Q: What chemical problem does this site pose for a binder?

A: It mixes oily side chains with charges and exposed backbone, where strands, helices and loops meet. A binder must cover the nonpolar parts without stranding polar groups that would otherwise bond to water. The target is a response regulatory domain-containing protein from unclassified Ignavibacteria, and the binder is a nanobody. All structures and outcomes here are model predictions, and none comes from an experiment.

Q: These are the sequences, each numbered straight through, without an antibody numbering scheme.

Target: MNILIVDDSPQIRINLKKFLSEIKGINVSGEAESSGDAVELINKIKPELIILDVELKNSSGFDVLKYVKKNMHSIVIMFTNHSSGYKNKAQAERADFFFDKTTELDKLLTTIKDLI

Starting nanobody: EVQLVESGGGLVQPGGSLRLSCAASGRTRLINIMAWFRQAPGQEREFVAGINKGGSNILYADSVRGRFTNSRDNSKNTLYLQMNSLRAEDTAVYYCAARPGNFDDVLTDEDDYTYWGQGTLVTVSS

Here is the predicted structure of the unmutated complex.
Amino acid sequence: MNILIVDDSPQIRINLKKFLSEIKGINVSGEAESSGDAVELINKIKPELIILDVELKNSSGFDVLKYVKKNMHSIVIMFTNHSSGYKNKAQAERADFFFDKTTELDKLLTTIKDLI
Amino acid sequence: EVQLVESGGGLVQPGGSLRLSCAASGRTRLINIMAWFRQAPGQEREFVAGINKGGSNILYADSVRGRFTNSRDNSKNTLYLQMNSLRAEDTAVYYCAARPGNFDDVLTDEDDYTYWGQGTLVTVSS
């Protein structure tokens, strides 16, 4: 299962790759920090799953979400801070899953294992 | 991978009743929304009813409200559609659909559903 990580924090991307490396059957195929870079990679690698932050470098993860839901069949997991402020919009824009970075890392990892 | 298998279709007279079942198997833990769609000959596939995993959100198309009851048995991973007061316009192939996620809103666009059954035919004819 090919995974794209979209987050403008190098530390978050490093930690996610570390935890994901312990899960058999997945490959982190790319990383992006902005919506423009993410869309370009999505078209190139066609990931099966996208871990997507809302707040990106000079851009919004909601732009990535809208692109994917119009053009691709990827599963989109929103993974973000300030989750209560974004959850309704993520639902309205048809994200598949929504998890808080502060409290729900274990739920994110369990979900990815179940999707393999 | 999730597999959906519908059953319970058949021929029934107007005013009659049928109960459809959809058995889900495979990696069902992540399925939150299950729904029924139907397609009459020459028509687009349309939403009929949907229900979230907890049963707190149940949505019906206006054309079936009050006549159809959507329910779910999570211990059997099975979705049900009780169809009462059937009419000729209810004649269609009925499809079970499922969506993974942790959101509870029932969606009515078929493009929002990831997994599909093969369908079961319901014919309402006098």
């Amino acid at each position: 299962m090919n995974i794209l990580i979209v987050d403008d924090s190098p530390q978050i991307r490093i930690n996610l790759k570390k935890f994901l490396s312990e899960i058999k059957g997945i490959n982190v195929s790319g990383e992006a920090e902005s919506s423009g870079d993410a869309v370009e990679l999505i078209n190139k690698i066609k990931p099966e799953l996208i871990i997507l932050d809302v707040e990106l470098k000079n851009s919004s993860g909601f732009d990535v979400l809208k692109y994917v839901k119009k053009n691709m069949h990827s599963i989109v997991i929103m993974f973000t801070n300030h989750s209560s402020g974004y959850k309704n919009k993520a639902q309205a824009e048809r994200a598949d899953f929504f998890f808080d970075k502060t409290t729900e890392l274990d739920k994110l990892l369990t979900t990815i294992k179940d999707l393999i | 991978e999730v597999q959906l298998v519908e059953s319970g279709g058949g021929l029934v007279q107007p005013g009659g009743s049928l109960r459809l079942s959809c058995a889900a198997s495979g990696r069902t833990r992540l399925i939150n929304i299950m729904a029924w769609f139907r397609q009459a000959p020459g028509q687009e596939r349309e939403f009929v009813a949907g229900i979230n995993k907890g049963g707190s959100n149940i949505l019906y198309a206006d054309s079936v409200r009050g006549r159809f009851t959507n329910s779910r048995d999570n211990s059997k991973n099975t979705l049900y559609l009780q169809m009462n007061s059937l009419r000729a316009e209810d004649t269609a192939v009925y499809y079970c659909a499922a969506r993974p996620g942790n959101f509870d809103d029932v969606l009515t666009d078929e493009d929002d559903y990831t997994y599909w059954g093969q369908g079961t035919l319901v014919t309402v004819s006098s």

How do they meet?

A: The binder's CDR3 loop lies along target residues 94 to 98, while CDR1 reaches the target's C-terminal end. Each trial mutates the template, meaning the best design so far, and is compared with it.

Q: What does L107D do in CDR3?

A: The predicted effect is negative. The binder's Leu107 rests against the target's Arg94, whereas aspartate finds no lasting partner. An opposite charge might seem attractive, but no salt bridge forms, and the nonpolar contact is lost.

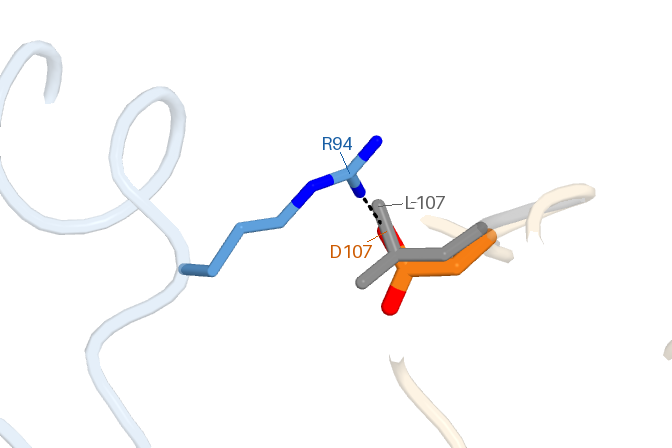
L107D near target Arg94, with the old side chain gray, the new one orange and target residues blue. Throughout, dashed lines are the polar contacts of just the one model drawn; the description keeps to bonds found in a majority of the models.

Q: And F103L, also in CDR3?

A: The predicted effect is neutral, so the template stays. The binder's Phe103 touches target Lys87, Ala90, Gln91 and Ala95 through Phe98. Leucine keeps Lys87, Gln91, Ala95 and Phe98, and binder Asp104 gains a backbone hydrogen bond with target Gln91, which may offset the smaller footprint.

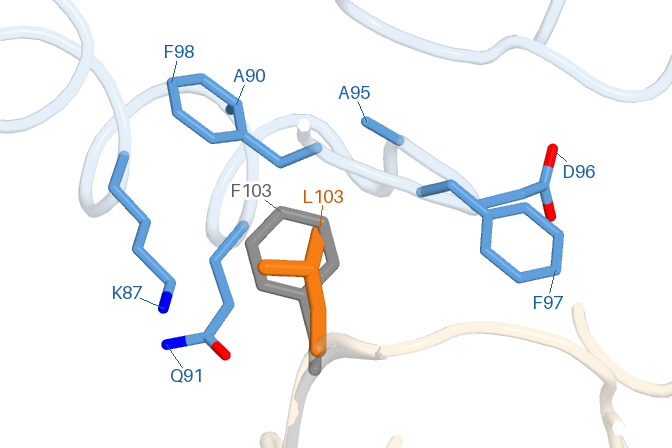
F103L among target Lys87, Ala90, Gln91 and Ala95 through Phe98.

Q: What about T114Y, further along that loop?

A: It is computed to be favorable and joins the template. The binder's threonine makes no consistent contact. Tyrosine packs against target Ile75 and Asp96, and hydrogen-bonds to Lys69, Asp96 and the Ser74 backbone. A long ring with a polar tip seems well suited to this mixed patch, even though binder Phe103 loses touch with target Phe97.

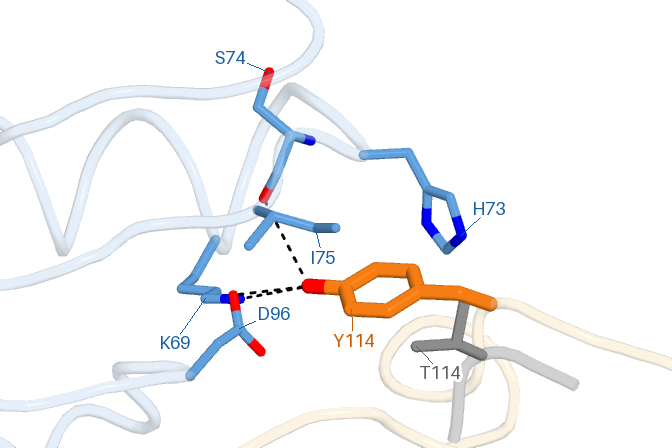
T114Y with target Lys69, His73, Ser74, Ile75 and Asp96.

Q: How does G101D fare in CDR3?

A: This mutation is computed to be unfavorable. The binder's Gly101 only grazes target Asp96 and Phe97. Aspartate presses against Asp96, putting two negative charges together, which probably costs more than the contact returns. Binder Asp105 also stops packing against target Gln91.

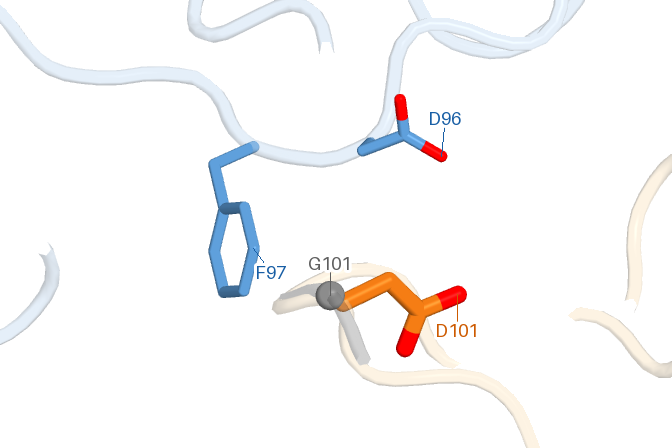
G101D beside target Asp96 and Phe97.

Q: Next door, what does P100M do?

A: Its predicted effect is negative. The binder's Pro100 sits on target Phe97 and Leu115. Methionine keeps both and adds Ile75, but binder Tyr114 loses that same Ile75 and its bond to the target's Ser74 backbone. The new contact seems to come at a neighbor's expense.

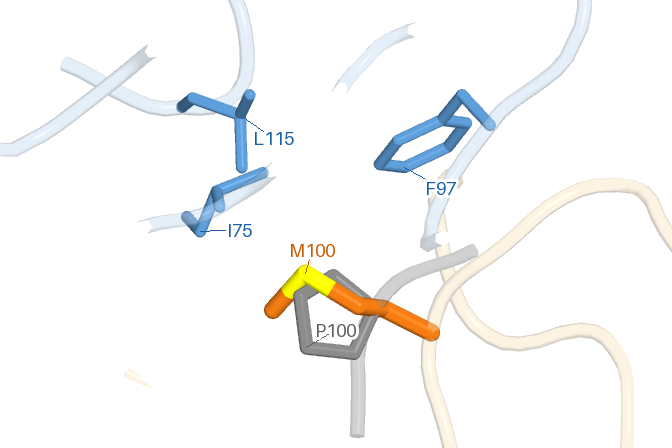
P100M with target Ile75, Phe97 and Leu115.

Q: What happens with L107S?

A: Serine is computed to be unfavorable. The binder's leucine only brushes target Arg94 in this template, and serine makes no stable contact. So small a loss explains little, though both polar replacements fare worse, suggesting that nonpolar bulk helps here.

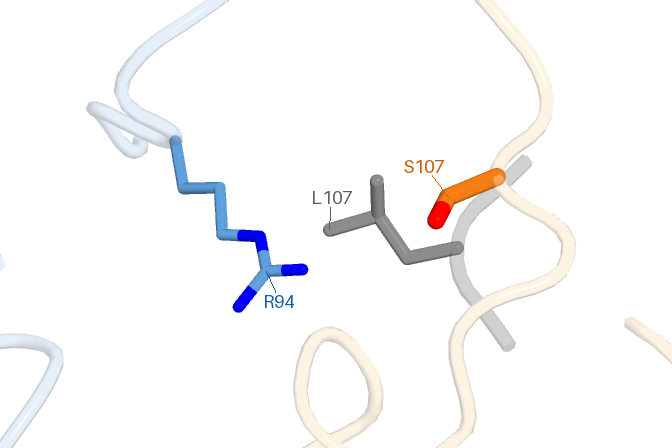
L107S near target Arg94.

Q: And F103I?

A: The predicted effect is negative. Isoleucine holds target Gln91, Ala95 and Phe98 but gives up Lys87, Ala90 and Asp96, and binder Tyr114 no longer packs against Asp96. Leucine, tested on the earlier template, still reaches Lys87, so branching close to the backbone may be the wrong shape for this hollow.

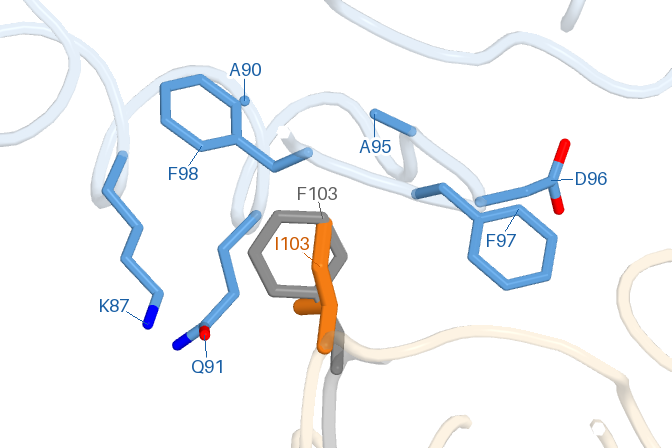
F103I among target Lys87, Ala90, Gln91 and Ala95 through Phe98.

Q: What does D112Q do in CDR3?

A: It is computed to be unfavorable. The binder's Asp112 forms a salt bridge with target Arg94, which neutral glutamine hardly touches. Binder Arg99 and Tyr114 also lose their hydrogen bonds to the target backbone at Arg94 and Ser74, respectively. The charge pair may steady this whole stretch of loop.

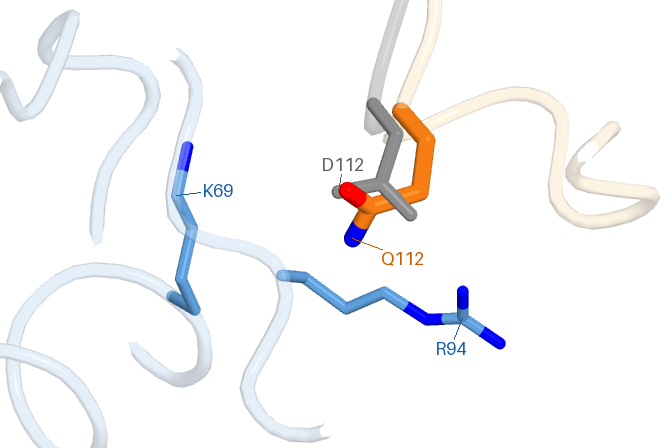
D112Q with target Lys69 and Arg94.

Q: How does G101S turn out?

A: The predicted effect is positive, and serine enters the template. Where glycine makes only glancing contact, the binder's Ser101 hydrogen-bonds to the backbone of target Asp96. A small, uncharged hydroxyl apparently finds a partner without the repulsion that aspartate brings. In CDR1, Arg27 also gains a bond to the target's Lys113 backbone.

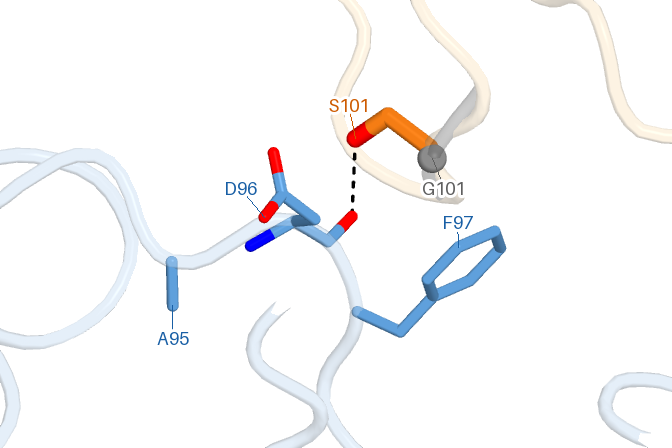
G101S beside target Ala95, Asp96 and Phe97.

Q: What about P100R?

A: Arginine is computed to be strongly unfavorable. Proline's packing against target Phe97 and Leu115 gives way to faint contacts with those residues, Asp96 and Asp114, and neither acid forms a salt bridge with it. Binder Tyr114 also loses its hold on target Ser74 and Ile75. A long, charged side chain seems badly matched to this oily spot.

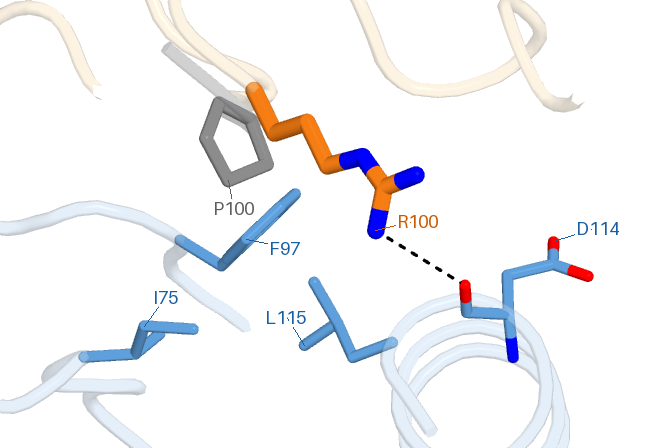
P100R with target Ile75, Phe97, Asp114 and Leu115.

Q: And P100A?

A: Here the predicted effect is negative. Alanine keeps target Phe97 but falls short of Leu115, and binder Tyr114 comes away from target Ser74. All three replacements break the tyrosine's bond to that backbone, suggesting that proline's rigid ring shapes the loop as well as packing.

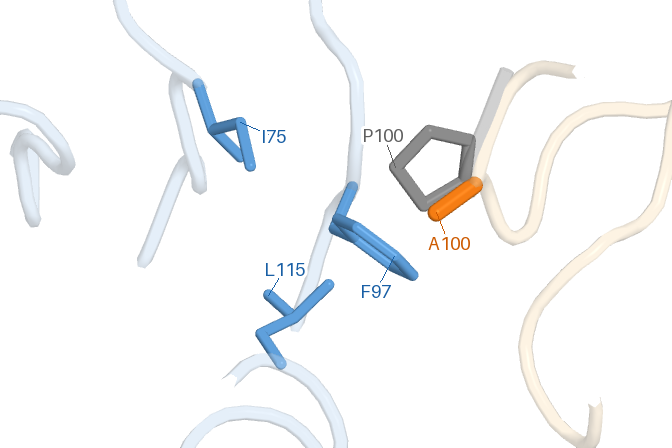
P100A with target Ile75, Phe97 and Leu115.

Q: What does D104H do in CDR3?

A: The mutation is computed to be unfavorable. The binder's Asp104 scarcely meets target Gln91, while histidine packs against Gln91 and Arg94. But CDR1 rearranges: Arg27 trades its bonds to the target backbone at Lys113 and Ile116 for one at Leu115 and a salt bridge with Glu48, and binder Arg29 loses its salt bridge with target Asp114. These distant changes may outweigh the local gain.

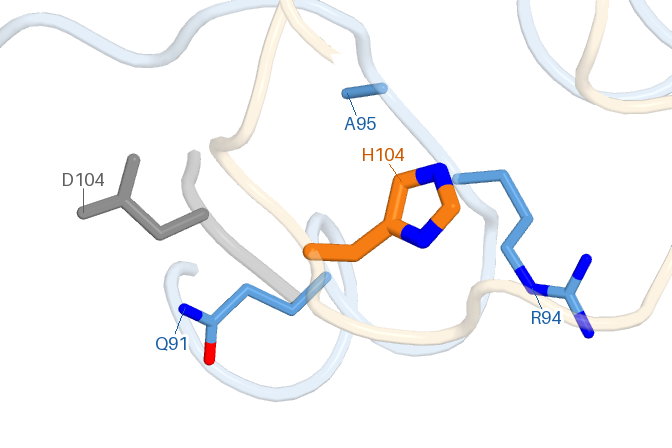
D104H near target Gln91, Arg94 and Ala95, with the old binder overlaid on the new pose.

Q: How does Y114Q fare?

A: Its predicted effect is negative. Glutamine retains only the contact with target Ile75, losing the tyrosine's hydrogen bonds and packing at Lys69, Ser74 and Asp96. Like threonine, it is polar, so polarity alone seems insufficient without the ring's reach and rigidity.

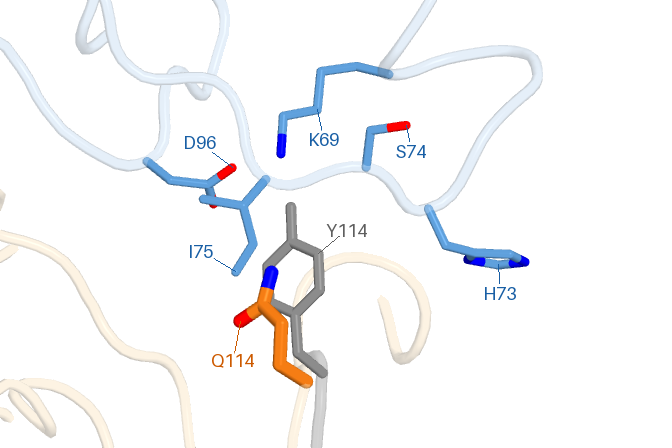
Y114Q with target Lys69, His73, Ser74, Ile75 and Asp96.

Q: And S101Q?

A: The predicted effect is strongly negative. Serine's bond to the target's Asp96 backbone disappears, and glutamine merely skims Arg94, Ala95 and Asp96. Binder Arg27 and Tyr114 lose their bonds to the target backbone at Ile116 and Ser74, too. The position probably has room only for a short side chain.

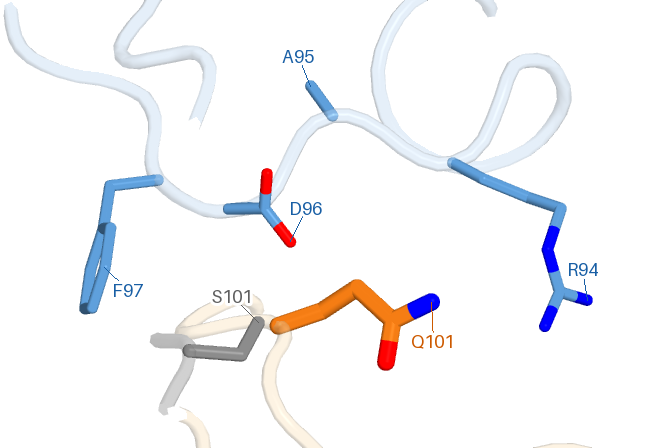
S101Q beside target Arg94 through Phe97.

Q: What happens with F103W?

A: Tryptophan is computed to be strongly unfavorable. It keeps target Lys87, Gln91 and Phe98 and hydrogen-bonds to the Ala95 backbone, but no longer packs against Ala90, Ala95 or Asp96. Binder Asp105 also loses its packing with target Gln91. The double ring may be too large to settle where phenylalanine and leucine fit.

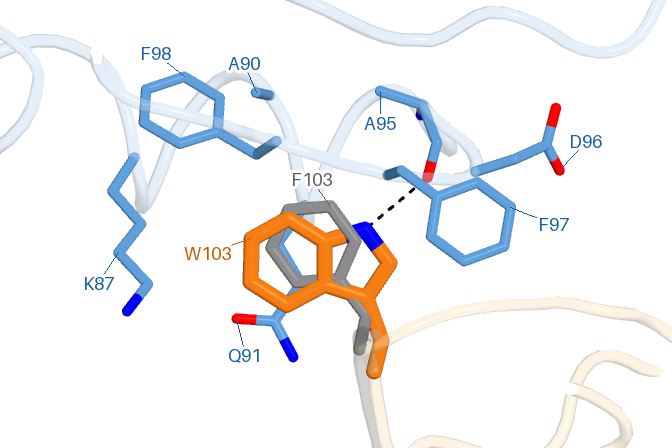
F103W among target Lys87, Ala90, Gln91 and Ala95 through Phe98.

Q: What does L30A do in CDR1?

A: The predicted effect is positive, and alanine is kept. The binder's Leu30 touches target Phe97, Thr111, Asp114 and Leu115. Alanine touches only Leu115, while binder Arg29 now packs against target Asp114. Relief of crowding is possible, but the contacts do not clearly explain the gain.

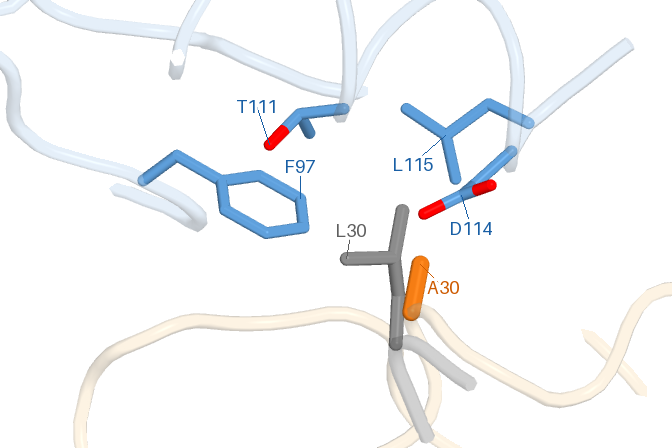
L30A with target Phe97, Thr111, Asp114 and Leu115.

Q: Which design comes out best overall?

A: The one carrying L30A/G101S/T114Y. It is computed to be far more favorable than the starting nanobody, and its interface is predicted with confidence.

Final nanobody: EVQLVESGGGLVQPGGSLRLSCAASGRTRAINIMAWFRQAPGQEREFVAGINKGGSNILYADSVRGRFTNSRDNSKNTLYLQMNSLRAEDTAVYYCAARPSNFDDVLTDEDDYYYWGQGTLVTVSS

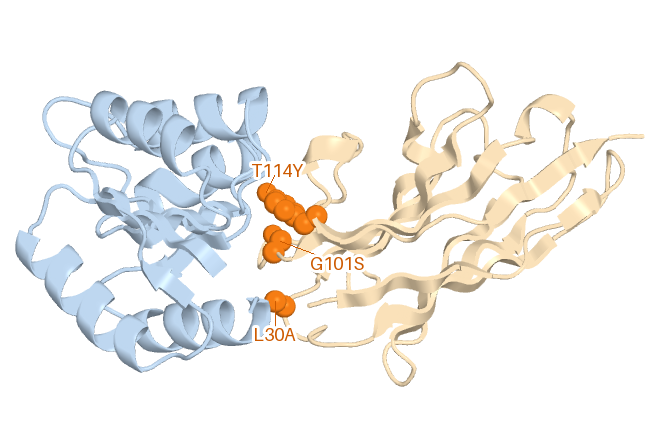
The final complex, with the target pale blue, the binder pale orange and the mutated side chains as orange spheres.

Q: So what does this target want from a binder?

A: The predictions favor a CDR3 that follows target residues 94 to 98 closely. Binder Arg99 and Asn102, never varied here, bond to that backbone, and Arg99 pairs with target Asp96. Around them, the preferred binder residues are a rigid proline at 100 against target Phe97 and Leu115, a small serine at 101 for the Asp96 backbone, and phenylalanine, or possibly leucine, at 103 between the target's helix and strand.

The predictions also favor leucine at 107 and an acid at 112 beside target Arg94, tyrosine at 114 spanning target Lys69, Ser74, Ile75 and Asp96, and alanine at 30 in CDR1. They disfavor replacing Pro100, an acid or long side chain at 101, isoleucine or tryptophan at 103, histidine at 104 and small polar residues at 107. An added contact tends not to help when it disturbs the binder's other bonds to the target.